# Interface edits in a helical minibinder against an HSF-type DNA-binding domain

The starting design was a 67-residue minibinder that laid two helices against an HSF-type DNA-binding domain-containing protein from Toxicofera.

Starting binder: QQNSSSKEERVKRLKRQIEELKEVIKEIIAELRKTRDPRQGRDLLQVLIQLLKRLRRLEKKLEKAQQ

Target: MQDSPPSLAMDGYASNVPAFLTKLWTLVEDPDTNHLICWSINGTSFHVFDQGRFAKEVLPKYFKHNNMASFVRQLNMYGFRKVVNIEQGGLVKPERDDTEFQHLYFLQGHEHLLEHIKRKVGWW

Backbone model:
């Protein structure tokens, strides 16, 4: 007896997207984690605040590790880049640990673009 | 009430957001020129239209903040 209903087809729009990207999207969209990771105001990038707390409290829940460097390496492997802010090069207040990452296809309101994010070929 | 320093910070923040958005728009246009996939092209065009609307709204906010 086949008891596997195909009703899940309506809920599986992004089944070909790598798990890292779908987890990242869910995390950035989650209002409960906005104090540690959230969309930028214009929605073209996301911020990570307080890297130590983010790595300790959030990474284990979504990615099974607590290593910020491993998280950043995954971002780099998918072509995310760190946004450079000239004001952060000045007298930036220490309590606002703020690192910003961007990918052309990682945009607020456009989850359907995740399928276009390609993993870099074997580098670094 | 001393909101003049808050106005200067808001203007600076808006200018930064506008410049960042312009750079993303330039990159999307470059990708549109390179793509051969019709679905990817349609997705990029839809995003471009929405980002241009967002840019216009931010520019209007900047204009009001400078008054």
């Amino acid at each position: 007896m086949q008891d596997s209903p195909p009703s899940l087809a309506m809920d599986g729009y992004a089944s070909n997207v790598p798990a890292f990207l779908t987890k990242l999207w869910t995390l950035v969209e989650d209002p409960d984690t906005n104090h540690l990771i959230c969309w930028s105001i214009n929605g073209t990038s996301f911020h990570v605040f307080d890297q130590g707390r983010f790595a300790k409290e959030v990474l284990p829940k979504y990615f099974k590790h607590n290593n910020m460097a491993s998280f950043v390496r995954q971002l780099n492997m998918y072509g995310f880049r760190k946004v450079v802010n000239i004001e952060q090069g000045g007298l930036v207040k220490p309590e606002r640990d703020d690192t910003e990452f961007q990918h052309l296809y990682f945009l607020q309101g456009h989850e359907h673009l995740l399928e276009h994010i390609k993993r870099k070929v074997g580098w670094w | 009430q001393q909101n003049s320093s808050s106005k200067e910070e808001r203007v600076k923040r808006l200018k930064r957001q506008i410049e960042e958005l312009k750079e993303v728009i330039k990159e999307i246009i470059a990708e549109l020129r390179k793509t051969r996939d019709p679905r990817q092209g349609r997705d990029l065009l839809q995003v471009l239209i929405q980002l241009l609307k967002r840019l216009r709204r931010l520019e209007k906010k900047l204009e009001k903040a400078q008054q």

All structures and outcomes described here were computed rather than measured.

On binder helix 1, Q17 and V24 met the target loop spanning I41 to T44, while I28 and E31 rested on target L104. Binder E27 formed a salt bridge with target R81, and binder E20 lay near the similarly charged target E100. Helix 2 ran across target Y105 and the stretch from H110 to H116, with binder R54 reaching target N42. Each design was compared with the best one so far, called the baseline.

## 1. Q17→E and Q40→M

Binder Q17 touched target I41 and made a backbone hydrogen bond to N42. On helix 2, Q40 hydrogen-bonded to target Y105 and lay against H116. Carrying both edits, the binder was predicted to attach far more firmly, and it became the baseline.

E17 kept the earlier contacts and added hydrogen bonds to target N42, including its backbone. M40 packed against both target rings, Y105 and H116, which plausibly suited its flexible, nonpolar side chain. Binder L21 also gained contact with target N42, and binder E27 with target L104. Neither edit could be credited alone.

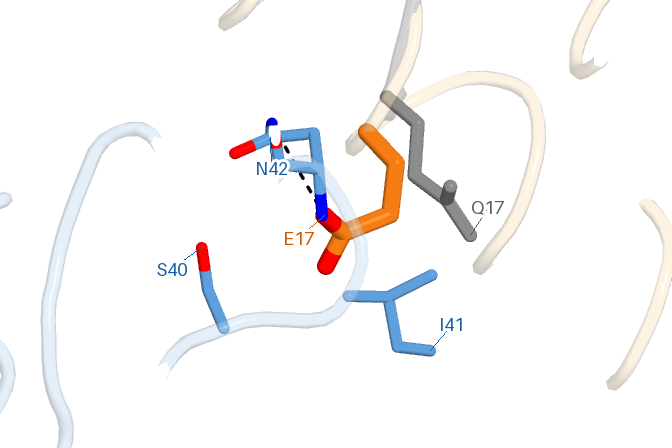
Q17→E beside target S40, I41 and N42, with the old side chain gray, the new one orange and target residues blue. Each close-up shows one of several predicted models, with close polar atoms joined by dashes; only those that persist from model to model count as bonds in the text.

## 2. E17→Q and I28→M

Binder E17 was hydrogen-bonded to target N42, and I28 rested on target L104. The computed verdict on this pair was strongly detrimental.

Q17 gave up the added hydrogen bonds, and binder L21 lost target N42, while M28 still touched L104. This suggested that glutamate mattered at position 17, although the longer methionine may have shared the blame.

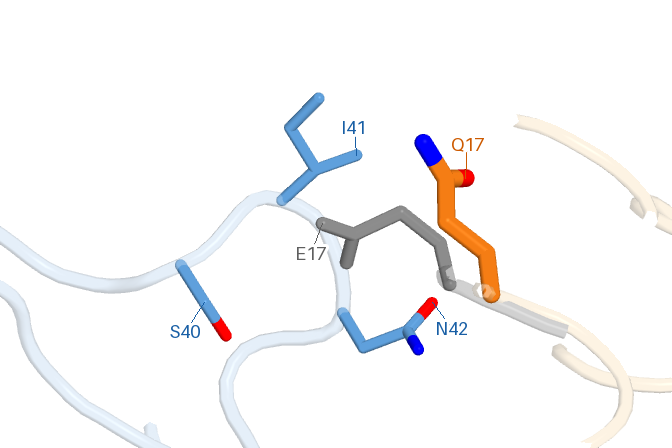
E17→Q beside target S40, I41 and N42.

## 3. E9→Q and L21→R

On helix 1, E9 only grazed target V92, whereas L21 packed against target N42. With these edits in place, the binder was predicted to fall far short of the baseline.

No reliable binding arrangement emerged, so new contacts could not be read. A long, charged arginine may have been hard to accommodate against the target loop.

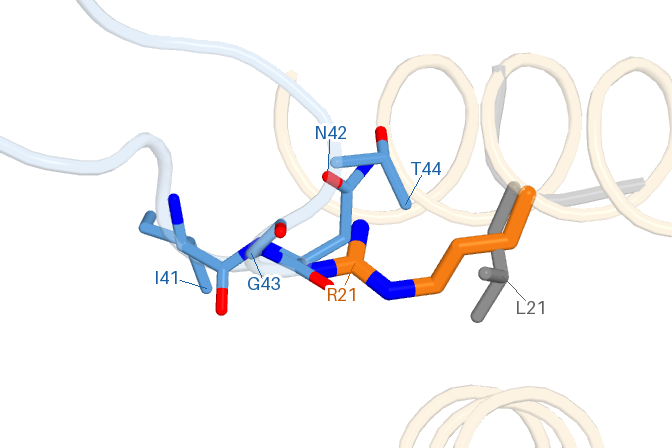
L21→R laid onto the earlier design's pose, beside target I41, N42, G43 and T44.

## 4. V24→I and R54→Y

Binder V24 touched target T44, and R54 hydrogen-bonded to the target backbone at N42 and Q108. The binder carrying both edits was expected to hold far less firmly.

Its position on the target was uncertain. Tyrosine probably could not reproduce arginine's bonds to the backbone, and isoleucine may have crowded target T44.

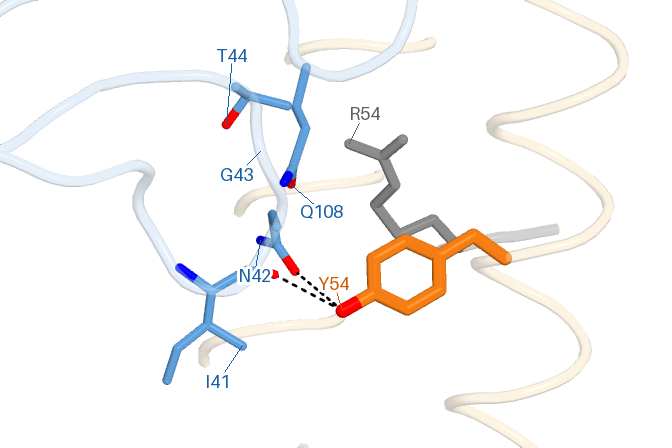
R54→Y near target I41 to T44 and Q108.

## 5. V47→L and R54→Q

On helix 2, V47 sat against target H110 and L113, while R54 bonded to the target backbone. The prediction judged this design markedly harmful.

Again the binder could not be placed with confidence. Both replacements of R54 had accompanied large losses, hinting at a need for arginine's reach, but each came with an enlarged valine site.

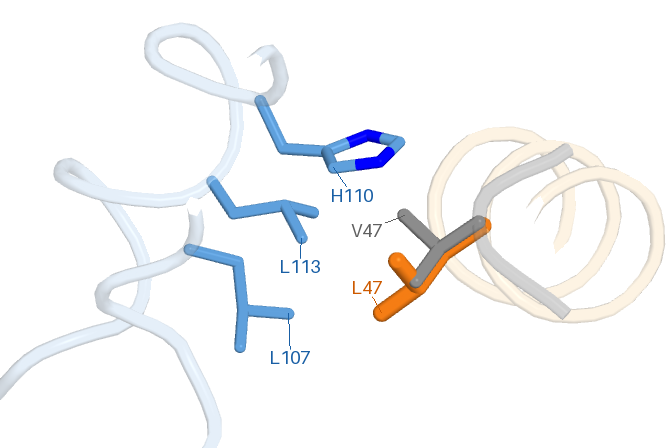
V47→L near target L107, H110 and L113.

## 6. E27→Q and V47→A

Binder E27 paired with target R81 and touched L104, and binder V47 contacted target H110 and L113. With both edits in place, the binder outperformed the baseline in the prediction and replaced it.

Q27 retained target L104 without the salt bridge, and A47 retained only H110. Binder R39 also lost a contact with target Y13. These losses did not explain the gain, though a smaller residue at 47 may have let helix 2 settle more comfortably.

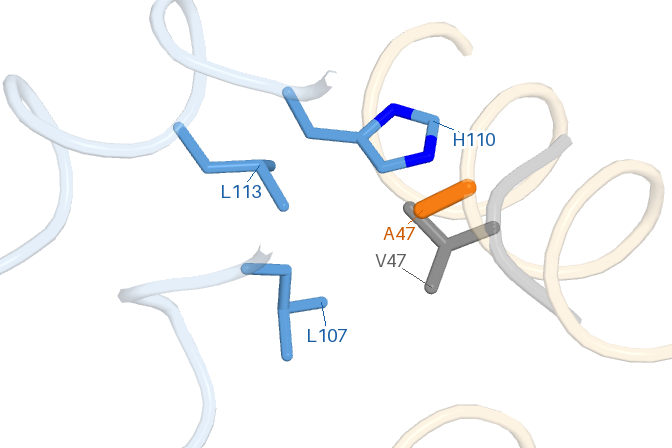
V47→A near target L107, H110 and L113.

## 7. R16→S and L44→E

R16 on helix 1 lay against target N85, and L44 on helix 2 against target Y105. Carrying these edits, the binder was predicted to attach much more weakly.

The binder shifted, and S16 scarcely reached target E87. E44 hydrogen-bonded to target Y105, while binder E31 lost its own bond to that residue. Placing a charge where leucine had covered an aromatic ring was a likely cost.

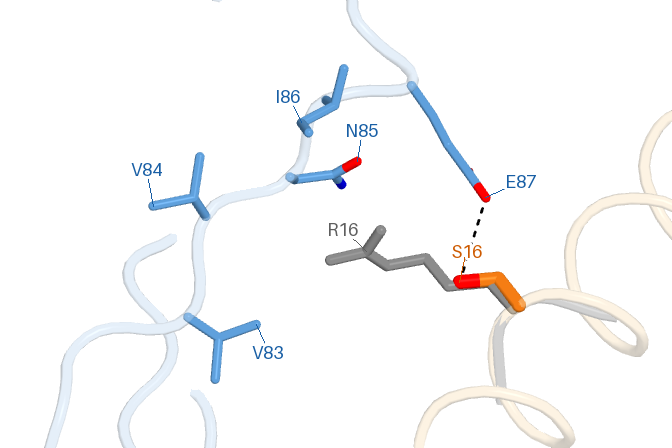
R16→S beside target V83 to E87.

## 8. E17→L and L21→T

Binder E17 and L21 both engaged target N42, through hydrogen bonds and packing respectively. The modelled effect of the pair was detrimental.

L17 touched target I41 and N42 without hydrogen bonding, and T21 formed a bond to N42. Binder R13 and L58 lost their contacts with the same loop. Threonine's new bond apparently did not repay what was surrendered.

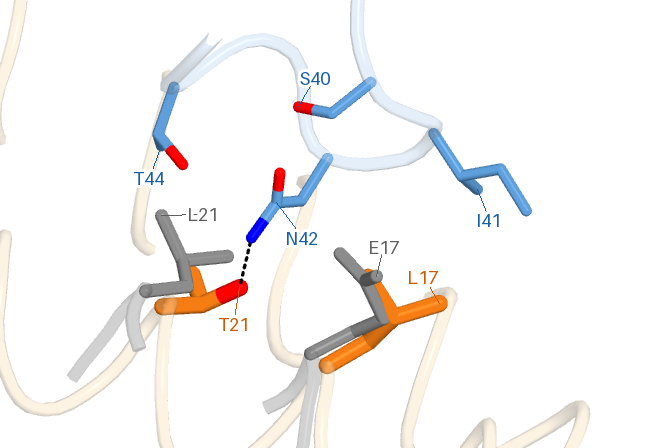
E17→L and L21→T beside target S40, I41, N42 and T44.

## 9. L44→M and Q46→F

Binder L44 packed against target Y105, while Q46 only brushed target H110 and H112. With these edits in place, the binder was expected to underperform the baseline.

M44 kept the tyrosine contact and F46 reached target H110, so the contacts offered no clear explanation. Leucine's branched shape may have fitted the ring better than methionine did.

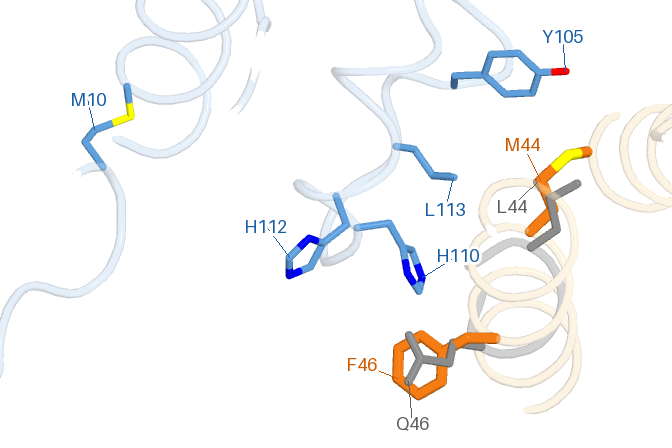
L44→M and Q46→F near target Y105, H110, H112 and L113.

## 10. R39→Y and A47→W

Binder R39 formed a salt bridge with target E115, and A47 touched target H110. Carrying both edits, the binder had a far weaker predicted hold.

No dependable pose was found. Tyrosine removed a positive charge, and tryptophan probably overfilled a site that had accommodated valine and alanine.

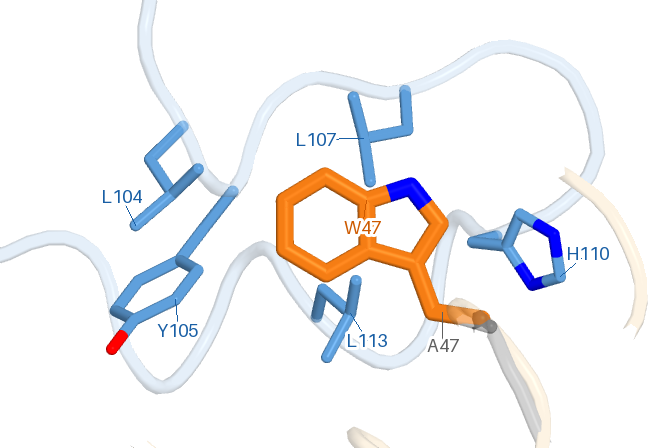
A47→W laid onto the earlier design's pose, near target Y105, L107, H110 and L113.

## 11. K12→H and R13→K

Early in helix 1, K12 made a salt bridge with target E87, and R13 leaned on target I41. The computed verdict was inconsequential, and the baseline stood.

H12 had no lasting contact with the target, while K13 preserved the packing on I41. The peripheral salt bridge therefore seemed dispensable, and lysine's long chain appeared able to stand in for arginine's.

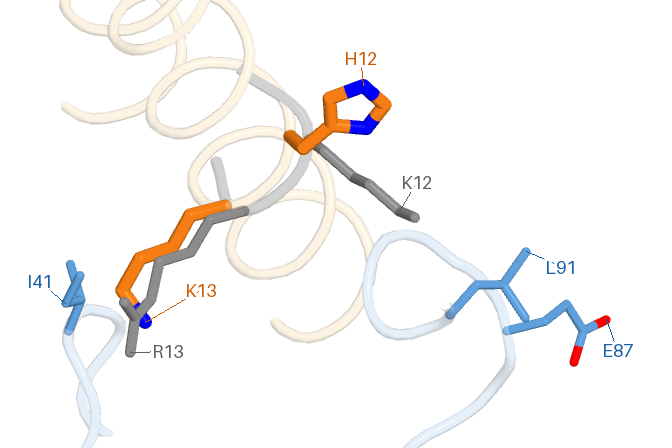
K12→H and R13→K near target I41, E87 and L91.

## 12. E20→A and Q46→Y

Binder E20 faced the negative charge of target E100, and Q46 lay at the fringe of target H110 and H112. With both edits in place, the binder roughly matched the baseline in the prediction and was not retained.

A20 removed the like-charge pairing but hardly touched target N42, and Y46 packed against both histidines. Other contacts appeared, including a salt bridge from binder R16 to target E87, yet they brought no evident benefit.

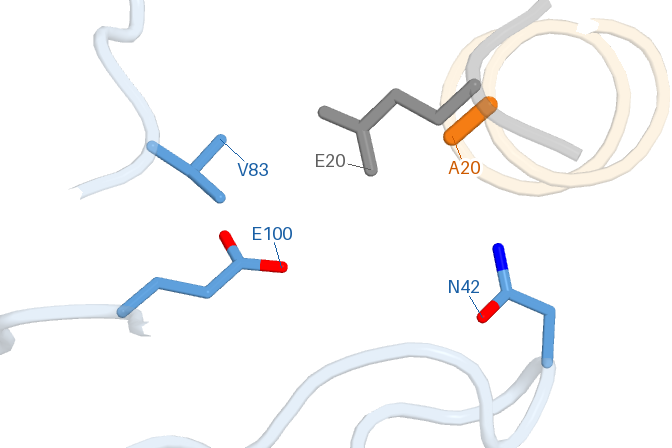
E20→A near target N42, V83 and E100.

## 13. E20→K and D43→P

Binder E20 lay near target E100. On helix 2, D43 touched target H112, sat near E115 and hydrogen-bonded to H116. Carrying these edits, the binder was predicted to attach far less firmly.

The pose shifted, leaving K20 without a steady partner and P43 only skimming target N42 to T44 and Q108. Binder R39 lost its salt bridge, and binder E17 and R54 each lost part of their hold on target N42. Proline, which lacks the amide hydrogen used in helical bonding, probably distorted helix 2.

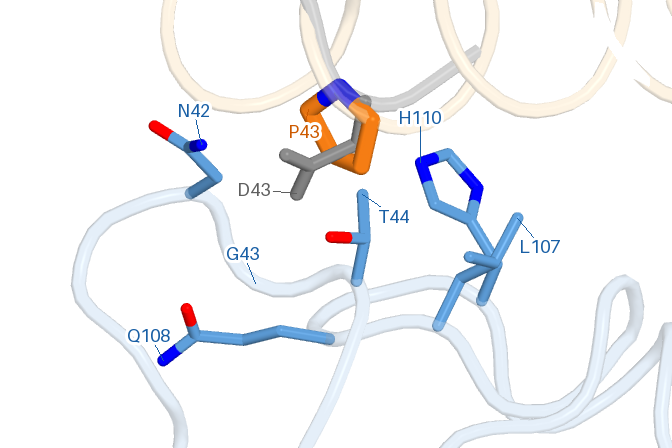
D43→P with the old binder laid onto the new pose, near target N42 to T44, Q108 and H110.

## 14. V24→Q and Q46→W

Binder V24 rested on target T44, while Q46 made only glancing contact with target H110 and H112. The prediction rated this design severely detrimental.

Its placement remained unresolved. Since an aromatic residue at 46 had been tolerated in design 12, the longer, polar Q24 was the likelier cause, although tryptophan's bulk could not be excluded.

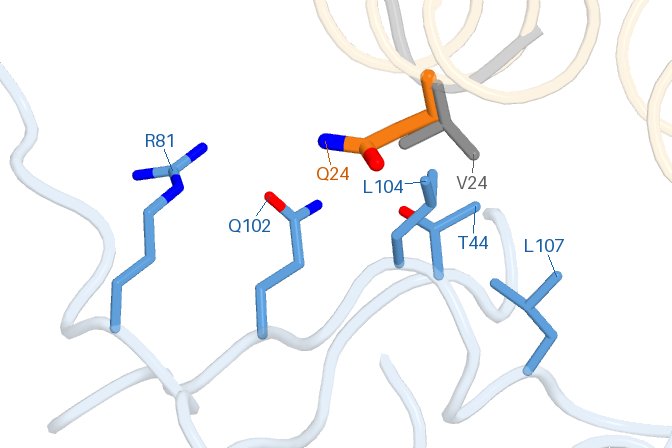
V24→Q laid onto the earlier design's pose, near target T44, R81, Q102 and L104.

## 15. E20→Q and M40→L

Binder E20 still sat beside target E100, and M40 packed against target Y105 and H116. With both edits in place, the binder was predicted to surpass the baseline, and it was carried forward.

Q20 hydrogen-bonded to target N42 and E100, and binder R16 gained a salt bridge with E100. L40 kept both ring contacts. The neutral amide plausibly turned repulsion into bonding, which neither alanine nor lysine had achieved, though leucine may also have contributed.

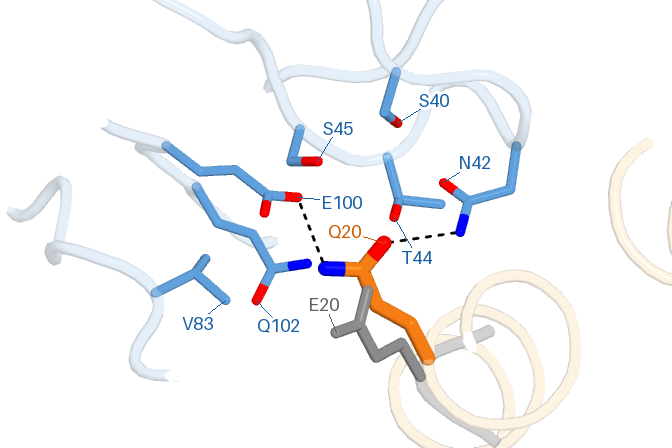
E20→Q near target N42, T44, E100 and Q102.

## 16. R39→I and L51→W

On helix 2, R39 paired with target E115, and L51 lightly touched target T44 and L107. The binder carrying these edits was expected to grip much less firmly.

I39 scarcely reached the target, whereas W51 pressed on target N42 to T44, L107 and H110. Binder R16 lost its salt bridge, and E17 its bond to the backbone of target N42. The large ring may have gained its contacts by disturbing those of helix 1.

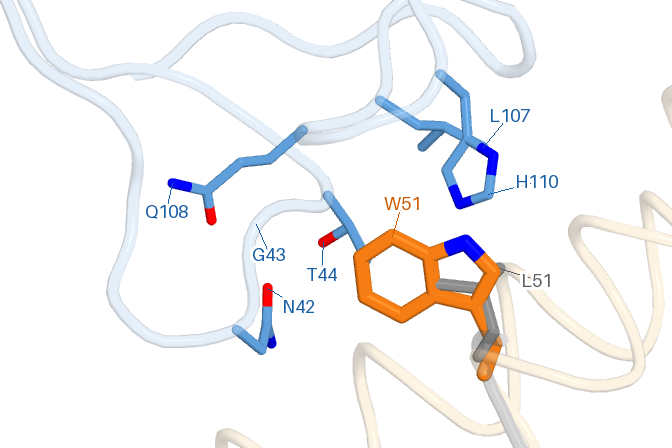
L51→W near target N42 to T44, L107, Q108 and H110.

## 17. R39→K and D43→L

Binder R39 bridged to target E115, while D43 touched target H112 and hydrogen-bonded to H116. The modelled effect was negligible, and neither edit was kept.

K39 lay against target Y13, and L43 against target H112 and L113. Added packing may have offset the lost polar interactions, neither of which appeared essential.

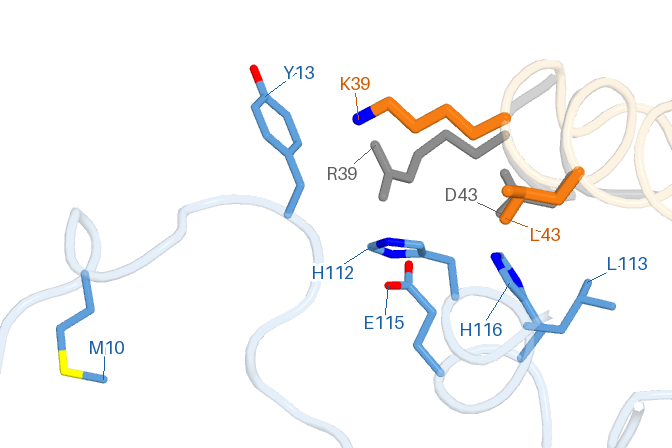
R39→K and D43→L near target Y13, H112, L113, E115 and H116.

## 18. L40→F and A47→M

Binder L40 contacted target Y105 and H116, and A47 contacted target H110. With these edits in place, the binder was predicted to trail the baseline.

It adopted a different pose, with F40 on target V72, R73 and N76, and M47 on target V72, K82 and F101. The enlarged face of helix 2 presumably no longer fitted the original site.

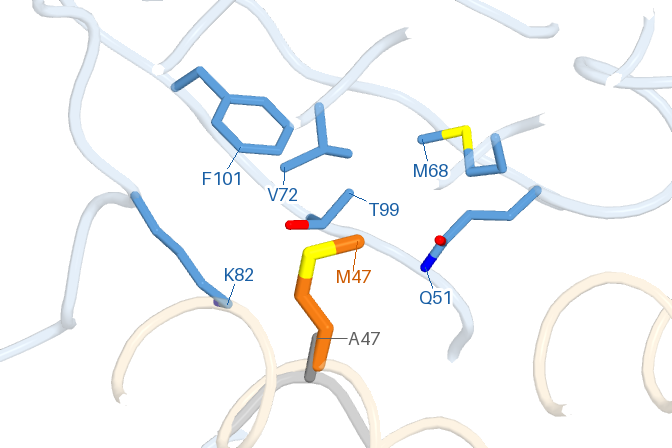
A47→M with the old binder laid onto the new pose, near target V72, K82 and F101.

## 19. L40→M and D43→P

Binder L40 lay on target Y105 and H116, while D43 engaged target H112 and H116. Carrying both edits, the binder was predicted to attach far more loosely.

The pose shifted, bringing M40 to target G109 and H110 and leaving P43 with only faint contacts. Binder R16 and Q20 lost their bonds to target E100, and Q20 its bond to N42. Methionine had served at 40 in earlier baselines, whereas both proline designs were displaced, so proline was the probable cause.

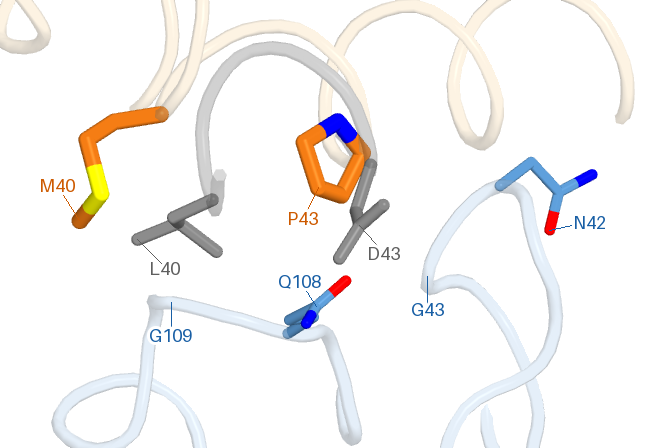
L40→M and D43→P with the old binder laid onto the new pose, near target N42, G43, Q108 and G109.

## The resulting design and the target's preferences

Design 15 was the best overall, carrying Q17→E, E20→Q, E27→Q, Q40→L and V47→A relative to the start. It was predicted to be far better than the starting design, and its interface was modelled with confidence.

Final binder: QQNSSSKEERVKRLKREIEQLKEVIKQIIAELRKTRDPRLGRDLLQALIQLLKRLRRLEKKLEKAQQ

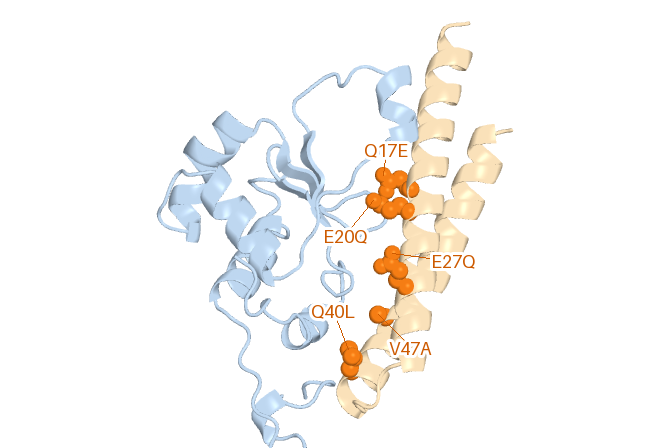
The final complex, with the target pale blue, the binder pale orange and side chains that differ from the start as orange spheres.

Around target N42, the predictions favored a hydrogen-bonding network built from glutamate at binder position 17, glutamine at 20 and arginine at 54, flanked by the nonpolar L21 and V24. Beside target E100, they favored a neutral amide at 20, with binder R16 supplying the opposite charge. Target L104 was covered by binder Q27 and I28, while target Y105 was suited by leucines at 40 and 44 and a hydrogen bond from binder E31. Against target H110, a small residue at 47 fared best.

Binder positions 12, 13, 39, 43 and 46 tolerated some substitutions. The predictions disfavored proline within helix 2, bulk at 47 or 51, charge at 21 or 44, and replacement of V24 or R54. Because every design changed two residues together, these preferences for individual positions remained inferences.